# Reading a nanobody's interface with a DUF7674 protein

The starting design is a 114-residue nanobody, modelled with all three CDR loops and some framework against a largely helical surface of a DUF7674 family protein from Microbulbifer.

Target: MDLDTFCRKIKETYPEISAKTDKVYDDYWNRLVQMEFSSYAWFESLANTLNSEMKKKVVADNYQALFKTISKEYELGESGVMNAIDVAFVENLFWQVQCDDAQPYWEVMPDNLKELYVGFHGQEPL

Starting nanobody: QVQLQESGGGLVQAGGSLRLSCAASGSFGYDYSQGWYRQAPGKQREFVAISQGTDDFRAGSVKGRFTISRDNAKNTVYLQMNSLEPEDTAVYYCNVIHHWEWYWGQGTQVTVSA

Computed backbone of the complex, before any changes:
């Protein structure tokens, strides 16, 4: 599917984390006043939202299904979706997260997403 | 640290063209946005255009007249402004967004005379 469709699917399937992400998106991107909605920036905000959940010690199992959905669409989606998952989402995941807080989330992440992370950062977030 | 170096502003007659450049320095991986905002006297800073990922976004007021483009080899963004109107007179600011932080240029004055 394309990126806008995938964004809508995530919001429909995972309403609780998506509402948190909408707030992060609005708080951060308000400085861009009158910019049309960007699904790419929303996935960037999803990574930031999950990083905040890690810092708050929210149980990683709450997000295992979300990670699996993103992992499957990385393999099946169009190039725009693949790029957003790789660059907007995975590259930014674990930013400024302590190793102890990152570890439970890393353990529930699918292998293809782990490979993207290590491919860019050169190491695990542990 | 991101450092921004703007150029290309000036005085032009209505109907004319200008090309703004913004060179960004620093290491910011693949996930960053680079764009242009403007501020006329007595008004709030407003969005003009942004290059984000592989997509470009432009304000409705400049669609069809302004084009944003990127030279990835130079980490430089260009704003080609055609069919300029006096209402386009403003200080134009380059910006970069990286890891949820905003970086701004110092601004370049664009003045469009009737």
């Amino acid at each position: 599917m394309d990126l806008d469709t995938f964004c809508r699917k995530i919001k429909e399937t995972y309403p609780e984390i998506s509402a948190k992400t909408d707030k992060v998106y609005d708080d951060y991107w308000n400085r861009l006043v009158q910019m049309e909605f960007s699904s790419y920036a929303w996935f960037e905000s999803l990574a930031n939202t999950l990083n905040s959940e890690m810092k708050k010690k929210v149980v990683a199992d709450n997000y295992q299904a979300l990670f699996k959905t993103i992992s499957k669409e990385y393999e099946l989606g169009e190039s725009g979706v693949m790029n957003a998952i790789d660059v907007a989402f995975v590259e930014n995941l674990f930013w400024q997260v302590q190793c102890d807080d990152a570890q439970p989330y890393w353990e529930v992440m699918p292998d293809n997403l782990k490979e993207l992370y290590v491919g860019f950062h050169g190491q695990e977030p542990l | 640290q991101v450092q921004l170096q703007e150029s290309g502003g000036g005085l032009v007659q209505a109907g004319g063209s200008l090309r703004l450049s913004c060179a960004a320095s620093g290491s910011f991986g693949y996930d960053y946005s680079q764009g242009w905002y403007r501020q006329a006297p007595g008004k709030q800073r407003e969005f003009v255009a942004i290059s984000q990922g592989t997509d470009d976004f432009r304000a409705g007021s400049v669609k069809g007249r302004f084009t944003i483009s990127r030279d990835n080899a130079k980490n430089t963004v260009y704003l080609q402004m055609n069919s300029l109107e006096p209402e386009d007179t403003a200080v134009y600011y380059c910006n970069v967004i990286h890891h949820w932080e905003w970086y701004w240029g110092q601004g370049t004055q664009v003045t469009v005379s009737a």

Numbering is sequential along each chain, not by antibody convention, and residues are the binder's unless marked as the target's. In CDR1, Tyr30 and Asp31 lie against target Val87. In CDR2, Gln52 and Phe57 meet the target loop around Met35, while CDR3 sets Trp100 and Trp102 against target Tyr28.

All structures and outcomes here come from computation, and no affinity has been measured. Each candidate is made from, and compared with, the best design so far, the incumbent.

## CDR2 and the end of CDR3

Problem: Should Thr54Glu bind the target worse than the incumbent?

Solution: No, it is predicted to bind about the same. Thr54 in CDR2 has no steady partner. Glutamate reaches target Asn83, but the contact apparently adds little, and threonine stays.

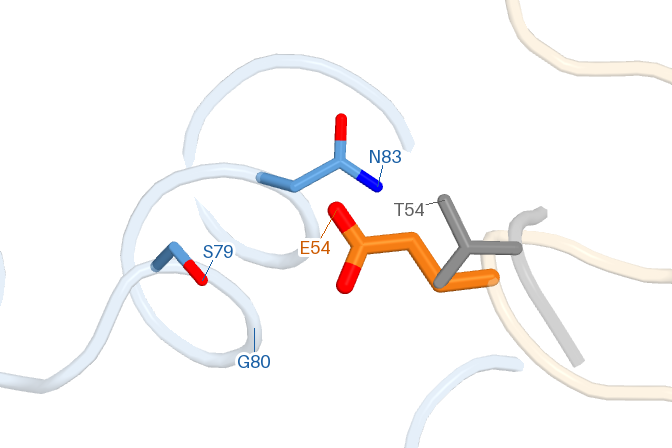
Thr54Glu near target Ser79, Gly80 and Asn83, with the old side chain gray, the new one orange and target residues blue. Only one of the repeated predictions is pictured each time, with dashes for its possible hydrogen bonds; the text follows the consensus of the predictions, so the two can differ.

Problem: Does Trp102Glu improve recognition of the target?

Solution: Yes, predicted recognition improves, and this becomes the incumbent. Tryptophan at this CDR3 position packs on target Tyr28 and Leu32; glutamate instead forms a salt bridge with target Arg31. Framework Tyr37 also gains a hydrogen bond to the backbone of target Leu32, while Lys63 loses its salt bridge to target Glu36. The new charge pair plausibly helps, though the surrounding rearrangement may contribute.

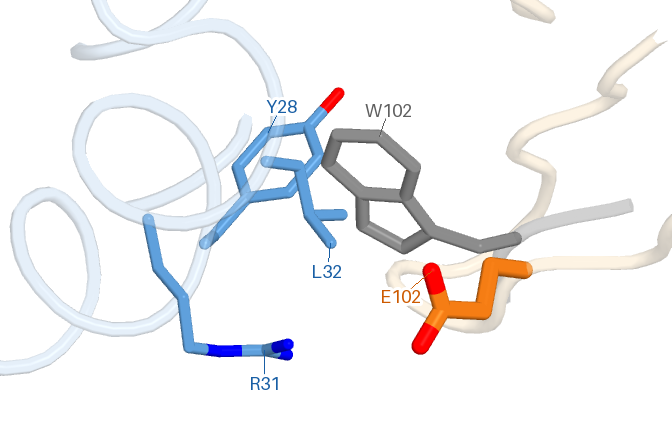
Trp102Glu with target Tyr28, Arg31 and Leu32.

Problem: How does Gln52Tyr compare with the incumbent?

Solution: It probably underperforms badly. Gln52 in CDR2 packs on target Trp29 and Tyr40 and hydrogen-bonds to target Ser38 and Glu44. With tyrosine, the model cannot place the binder reliably. A rigid ring may fit poorly where a flexible amide serves.

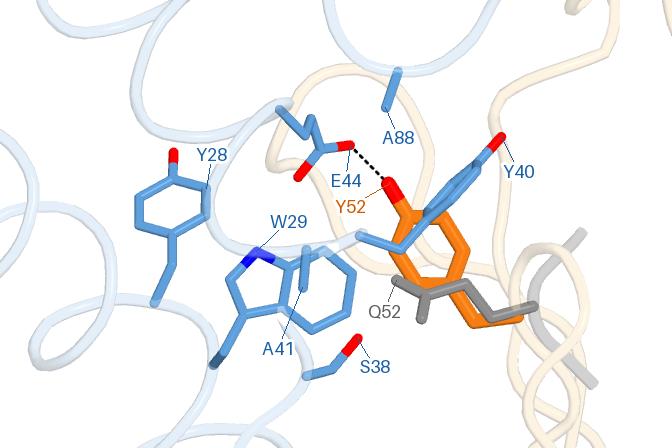
Gln52Tyr among target Trp29, Ser38, Tyr40 and Glu44.

Problem: Does Glu102Asp impair binding?

Solution: No, predicted binding is essentially intact. The shorter acid keeps the salt bridge to target Arg31, suggesting that charge matters more than reach here. With no clear gain, glutamate stays.

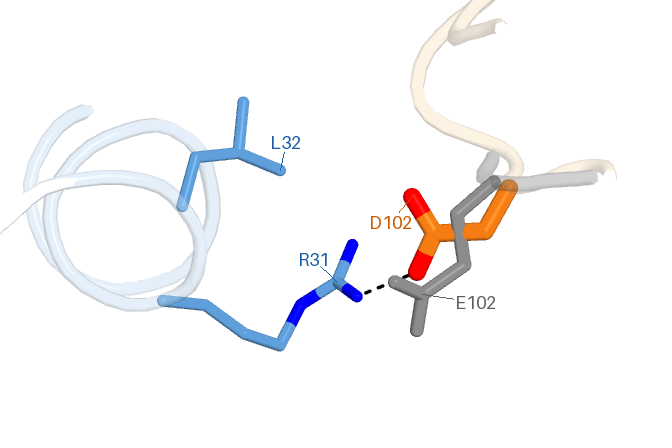
Glu102Asp beside target Arg31 and Leu32.

## CDR1 and CDR3 together

Problem: Do Gly29Asn, Tyr30Lys, Ile97Ser and Trp100Leu together improve or worsen binding?

Solution: They greatly worsen predicted binding, and no dependable pose emerges. In the incumbent's CDR1, Gly29 only grazes the target and Tyr30 packs on target Val87 and Phe120. In CDR3, Ile97 covers target Tyr28 and Leu32, and Trp100 lies against target Tyr28, Asn48 and Trp95, among others. Losing so much hydrophobic surface could explain the result, but no single mutation can be blamed.

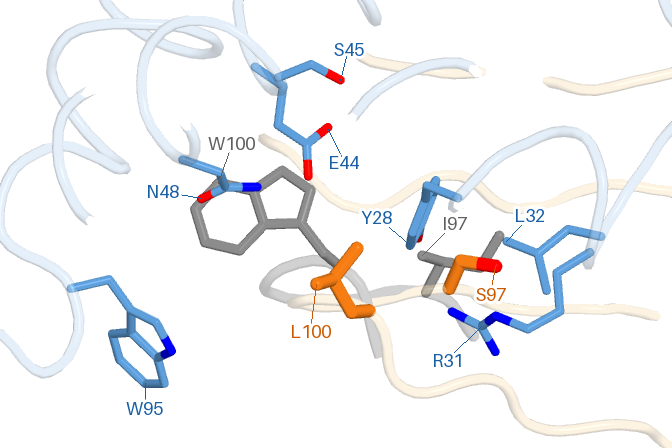
Trp100Leu and Ile97Ser near target Tyr28, Leu32, Asn48 and Trp95.

Problem: Should a candidate with Gly29Arg, Ser33Phe, Ile97Pro and Trp100Phe bind worse than the incumbent?

Solution: No, it is predicted to bind better, and all four mutations carry forward. Where glycine only brushes the surface, Arg29 forms salt bridges with target Asp86 and Glu91 and packs on target Val87 and Phe120. Phe33 replaces a serine that scarcely makes contact, settling against target Trp29, Met35, Tyr40 and Ala41. Pro97 keeps isoleucine's partners and adds target Trp29. Phe100 keeps target Tyr28 and Asn48 but leaves target Asn92 and Trp95.

The pose shifts, bringing Tyr32 onto target Val87 and Glu91 while Tyr30 loses its hold on target Glu91 and Phe120. A cation beside acids and a ring on a hydrophobic patch both make chemical sense, but the gain belongs to the set.

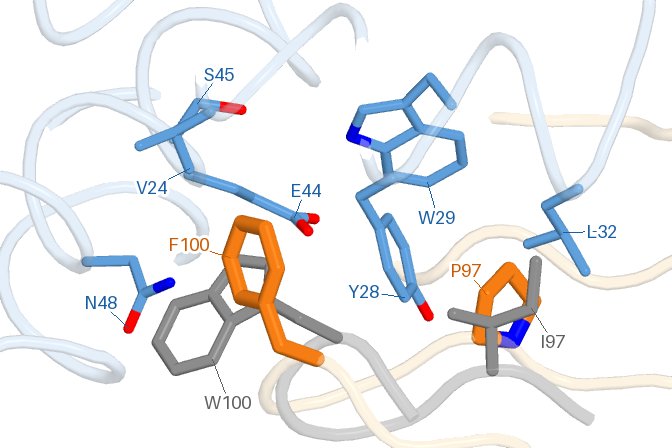
Trp100Phe and Ile97Pro with target Tyr28, Trp29, Leu32 and Asn48.

## Single positions in CDR1 and CDR2

Problem: Does Thr54Glu improve recognition in this new incumbent?

Solution: No, predicted recognition worsens sharply, with no trustworthy pose. Thr54 still lacks a steady partner, so the contacts do not explain it. A mutation that is neutral in one background can be costly in another.

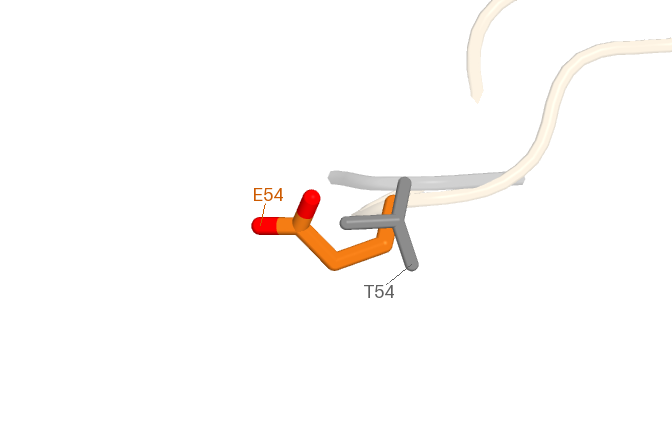
Thr54Glu, with no target residue close enough to draw.

Problem: How does Arg29Tyr fare against the incumbent?

Solution: It probably falls far behind. Tyrosine keeps the packing on target Val87 but loses target Phe120 and the salt bridges to target Asp86 and Glu91. His98 also loses its hydrogen bond to target Glu91. This isolated change suggests that the acidic patch needs arginine's charge and reach.

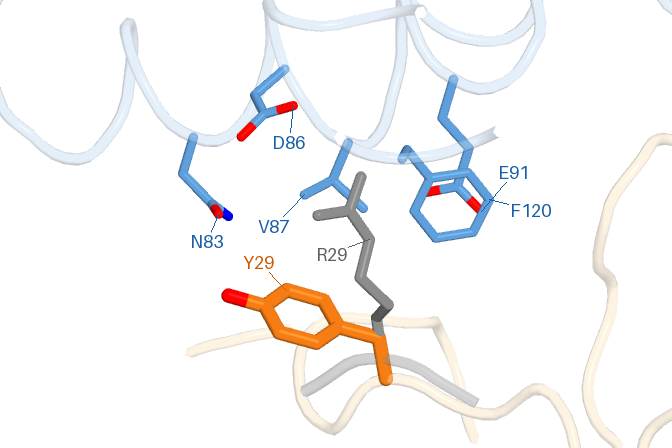
Arg29Tyr with target Asp86, Val87, Glu91 and Phe120.

Problem: Does Tyr32Leu impair binding?

Solution: Yes, predicted binding is severely impaired. Tyr32 in CDR1 packs on target Val87 and hydrogen-bonds to target Glu91, whereas leucine makes no steady contact. Neighbouring Asp31 gains a hydrogen bond to target Asn83 but lets go of target Tyr40. Tyrosine seems to brace this stretch, although the roles of its ring and hydroxyl are not separated.

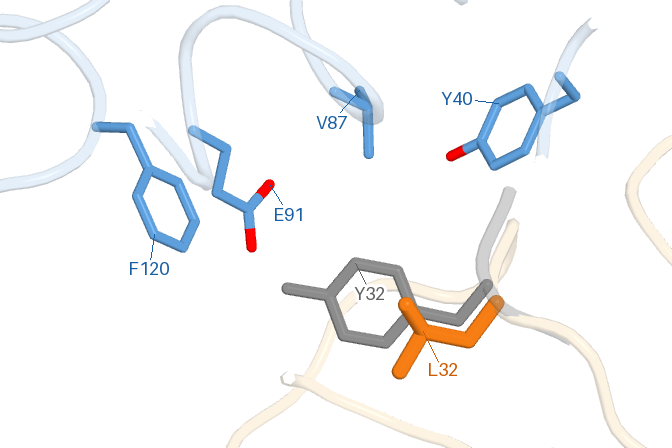
Tyr32Leu near target Tyr40, Val87 and Glu91.

Problem: Does Gln52Trp improve or worsen binding?

Solution: It greatly worsens predicted binding, leaving the placement uncertain. Gln52 now packs only on target Tyr40, yet a bigger side chain does not help. There may be too little room for an indole, with Phe33 occupying the same patch.

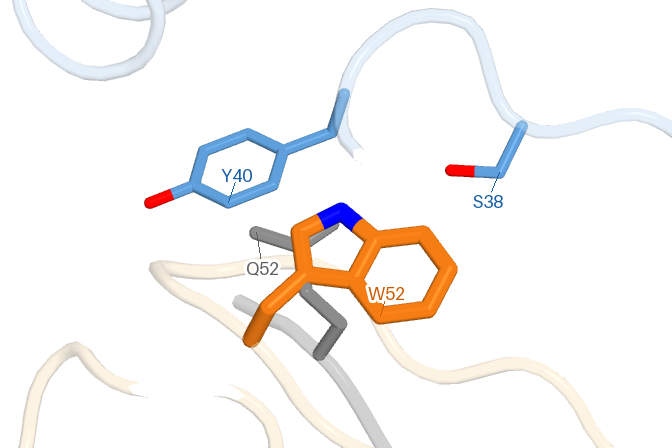
Gln52Trp beside target Ser38 and Tyr40.

Problem: Should Asp31Gln bind worse than the incumbent?

Solution: No, it is expected to bind better, and it becomes the incumbent. Gln31 keeps aspartate's backbone hydrogen bond to target Tyr40 and its packing on target Tyr40 and Val87, then adds packing and a hydrogen bond with target Asn83. The longer, neutral amide plausibly suits a surface already rich in acids. The gain comes despite lost contacts in CDR3, including those of Phe100 with target Val24 and Ser45.

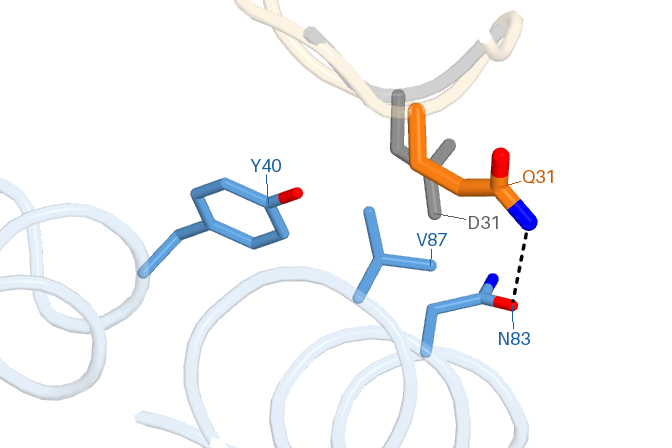
Asp31Gln with target Tyr40, Asn83 and Val87.

Problem: With Gln31 in place, does Gln52Tyr improve recognition?

Solution: No, predicted recognition is much worse. Glutamine's packing on target Tyr40 gives way to a complex that cannot be modelled with confidence. The site again appears to resist an aromatic ring.

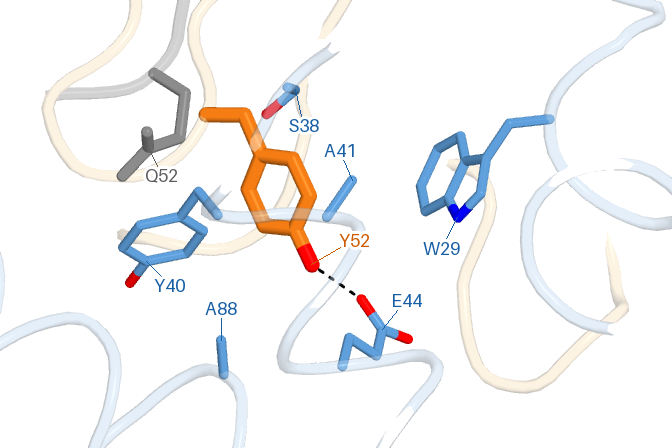
Gln52Tyr among target Trp29, Tyr40, Ala41 and Glu44.

## Across the three loops

Problem: How does the combination of Arg29His, Gln31Asn, Pro97Phe and Phe100Trp compare with the incumbent?

Solution: It probably underperforms by a wide margin, with no reliable pose. Histidine is shorter than arginine and mostly neutral, a poor substitute beside target Asp86 and Glu91. Asparagine may fall short of target Asn83. The larger rings may crowd CDR3, where Pro97 meets target Tyr28 and Phe100 now meets target Asn48, Asn92 and Trp95. These possible costs cannot be separated.

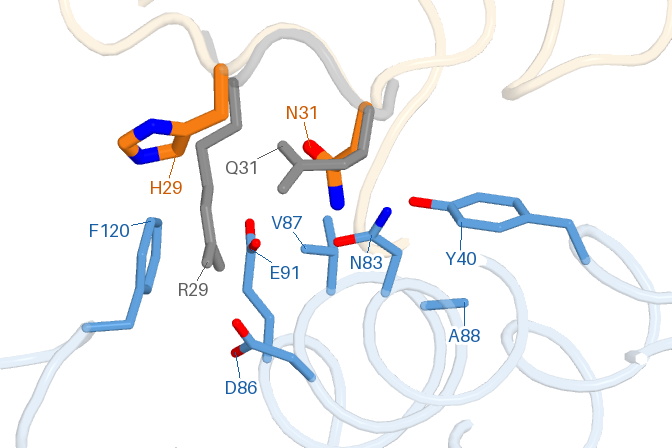
Gln31Asn and Arg29His, laid onto the earlier design's pose, near target Asn83, Asp86, Val87 and Glu91.

Problem: Does Phe28Lys impair binding?

Solution: Yes, the predicted loss is large, and the pose becomes uncertain. Phe28 in CDR1 has no steady target contact, so the interface offers no explanation. Its ring may support the loop that presents Arg29.

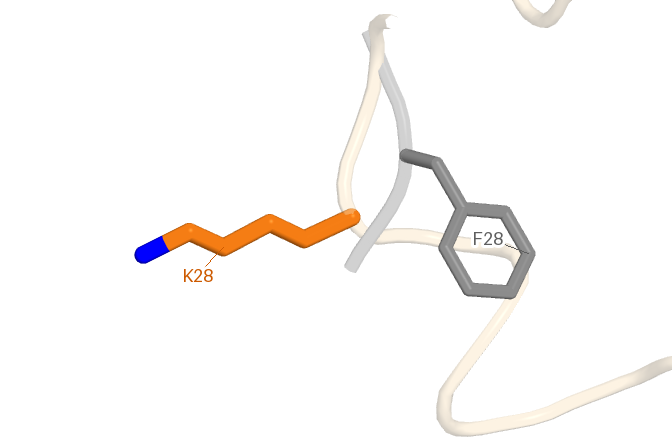
Phe28Lys, laid onto the earlier design's pose, with no target residue close enough to draw.

Problem: Do Gln34Arg, Gln52Tyr, Pro97Val and Phe100Met together improve or worsen binding?

Solution: They make predicted binding much worse, and the pose shifts. Position 34 in CDR1 has no steady contact either way. Tyr52 keeps target Tyr40, adds target Trp29 and Ala41, and hydrogen-bonds to target Glu44. Val97 loses proline's contact with target Leu32, and Met100 trades target Asn92 and Trp95 for target Val24, Tyr28 and Glu44.

Meanwhile, Phe33 loses target Met35 and Tyr40, and Gln31 loses its backbone bond to target Tyr40. The new contacts may come at CDR1's expense, though no mutation is isolated.

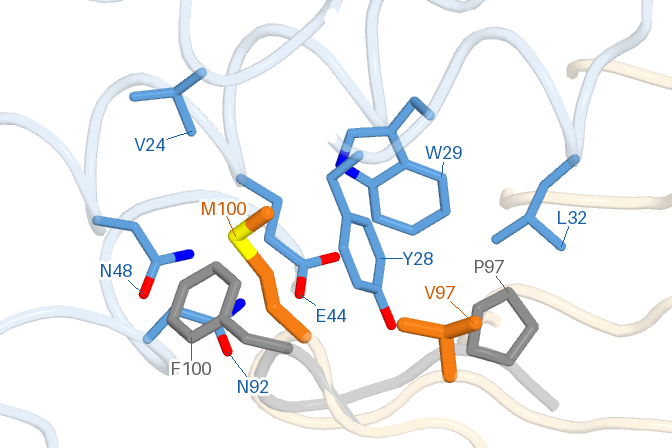
Phe100Met and Pro97Val with target Val24, Tyr28, Trp29, Leu32 and Glu44.

Problem: Should a candidate with Arg29Leu, Tyr32Pro, Phe33Val and Glu102Arg bind worse than the incumbent?

Solution: Yes, far worse by prediction, and without a convincing pose. The CDR1 mutations remove the charge facing target Asp86, the hydroxyl by target Glu91 and the ring against target Trp29 and Met35. Glu102, which by now only packs on target Leu32, has its charge reversed. Any of these could contribute.

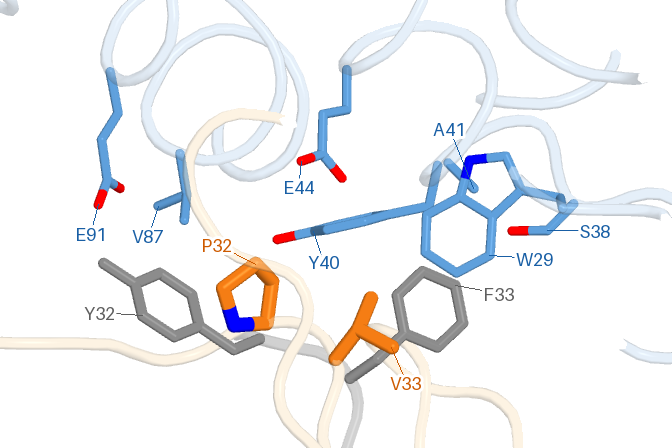
Phe33Val and Tyr32Pro near target Trp29, Tyr40, Val87 and Glu91.

Problem: Do Arg29Ser, Tyr32Phe, Phe100Pro and Glu101Pro together improve recognition?

Solution: No, predicted recognition drops steeply, and the model settles on no clear placement. Serine cannot form arginine's salt bridges, and phenylalanine lacks tyrosine's hydroxyl for target Glu91. Consecutive prolines could distort CDR3, where Phe100 packs on target Trp95 and the backbone of Glu101 hydrogen-bonds to target Tyr28. The blame cannot be apportioned.

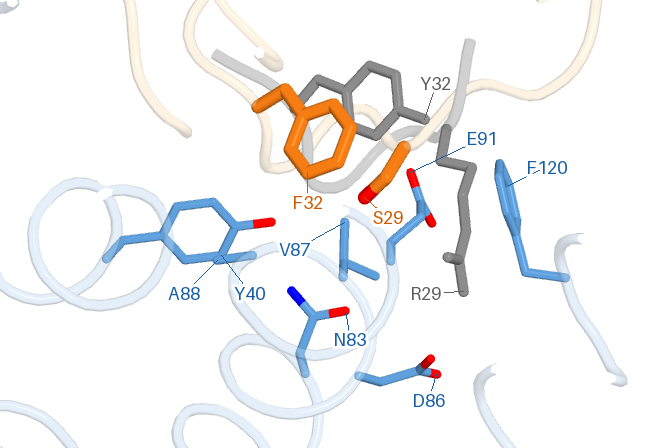
Tyr32Phe and Arg29Ser near target Asp86, Val87, Glu91 and Phe120.

Problem: How does Phe57Asn compare with the incumbent?

Solution: It probably does far worse. Phe57 in CDR2 packs on target Met35 and Glu36, while the small, polar asparagine holds neither. Ile50 picks up target Met35 and Tyr37 picks up target Val33, but these apparently cannot replace the ring.

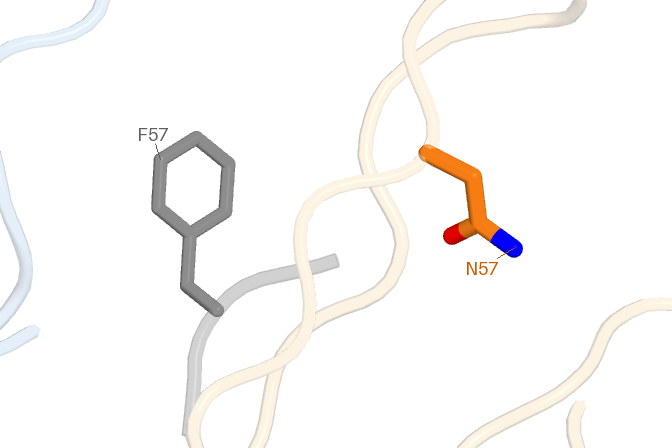
Phe57Asn, with the old binder laid onto the new pose and no target residue close enough to draw.

## What the target asks of a binder

The best design carries Gly29Arg, Asp31Gln, Ser33Phe, Ile97Pro, Trp100Phe and Trp102Glu. Its interface is confidently modelled, and it is predicted to bind far better than the start.

Best design: QVQLQESGGGLVQAGGSLRLSCAASGSFRYQYFQGWYRQAPGKQREFVAISQGTDDFRAGSVKGRFTISRDNAKNTVYLQMNSLEPEDTAVYYCNVPHHFEEYWGQGTQVTVSA

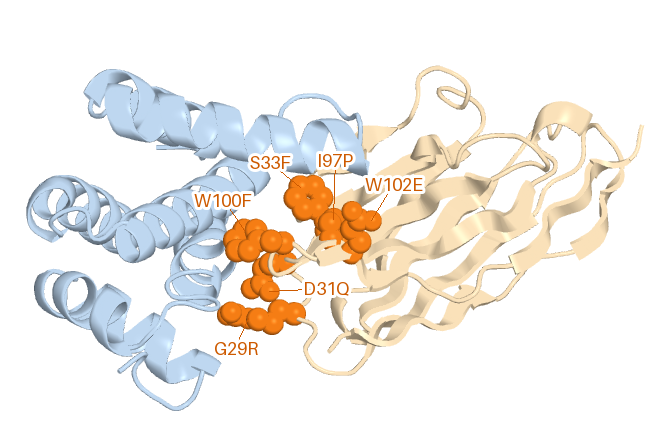
The whole final complex, with the target pale blue, the binder pale orange and side chains that differ from the start as orange spheres.

The predictions favor a CDR1 matched to the target's acidic, partly hydrophobic patch: a long cation at 29 for target Asp86 and Glu91, a neutral amide at 31 reaching target Asn83, and tyrosine at 32 for target Val87 and Glu91. They also favor an aromatic ring at 57 against target Met35. Each of these has support from a single mutation.

Phe33 on target Trp29 and Tyr40, Pro97 on target Tyr28 and Leu32, and Phe100 on target Trp95 supply further packing, but are supported only as part of a group. His98 and His99 hydrogen-bond to target Glu91 and remain untested. An acid is preferred to tryptophan at 102, although its salt bridge to target Arg31 does not persist in the best design.

The predictions disfavor aromatic rings in place of Gln52, and the loss of Arg29, Tyr32 or Phe57. They also favor keeping Phe28 and Thr54: neither holds the target steadily, yet lysine at 28 or glutamate at 54 can undo the modelled complex.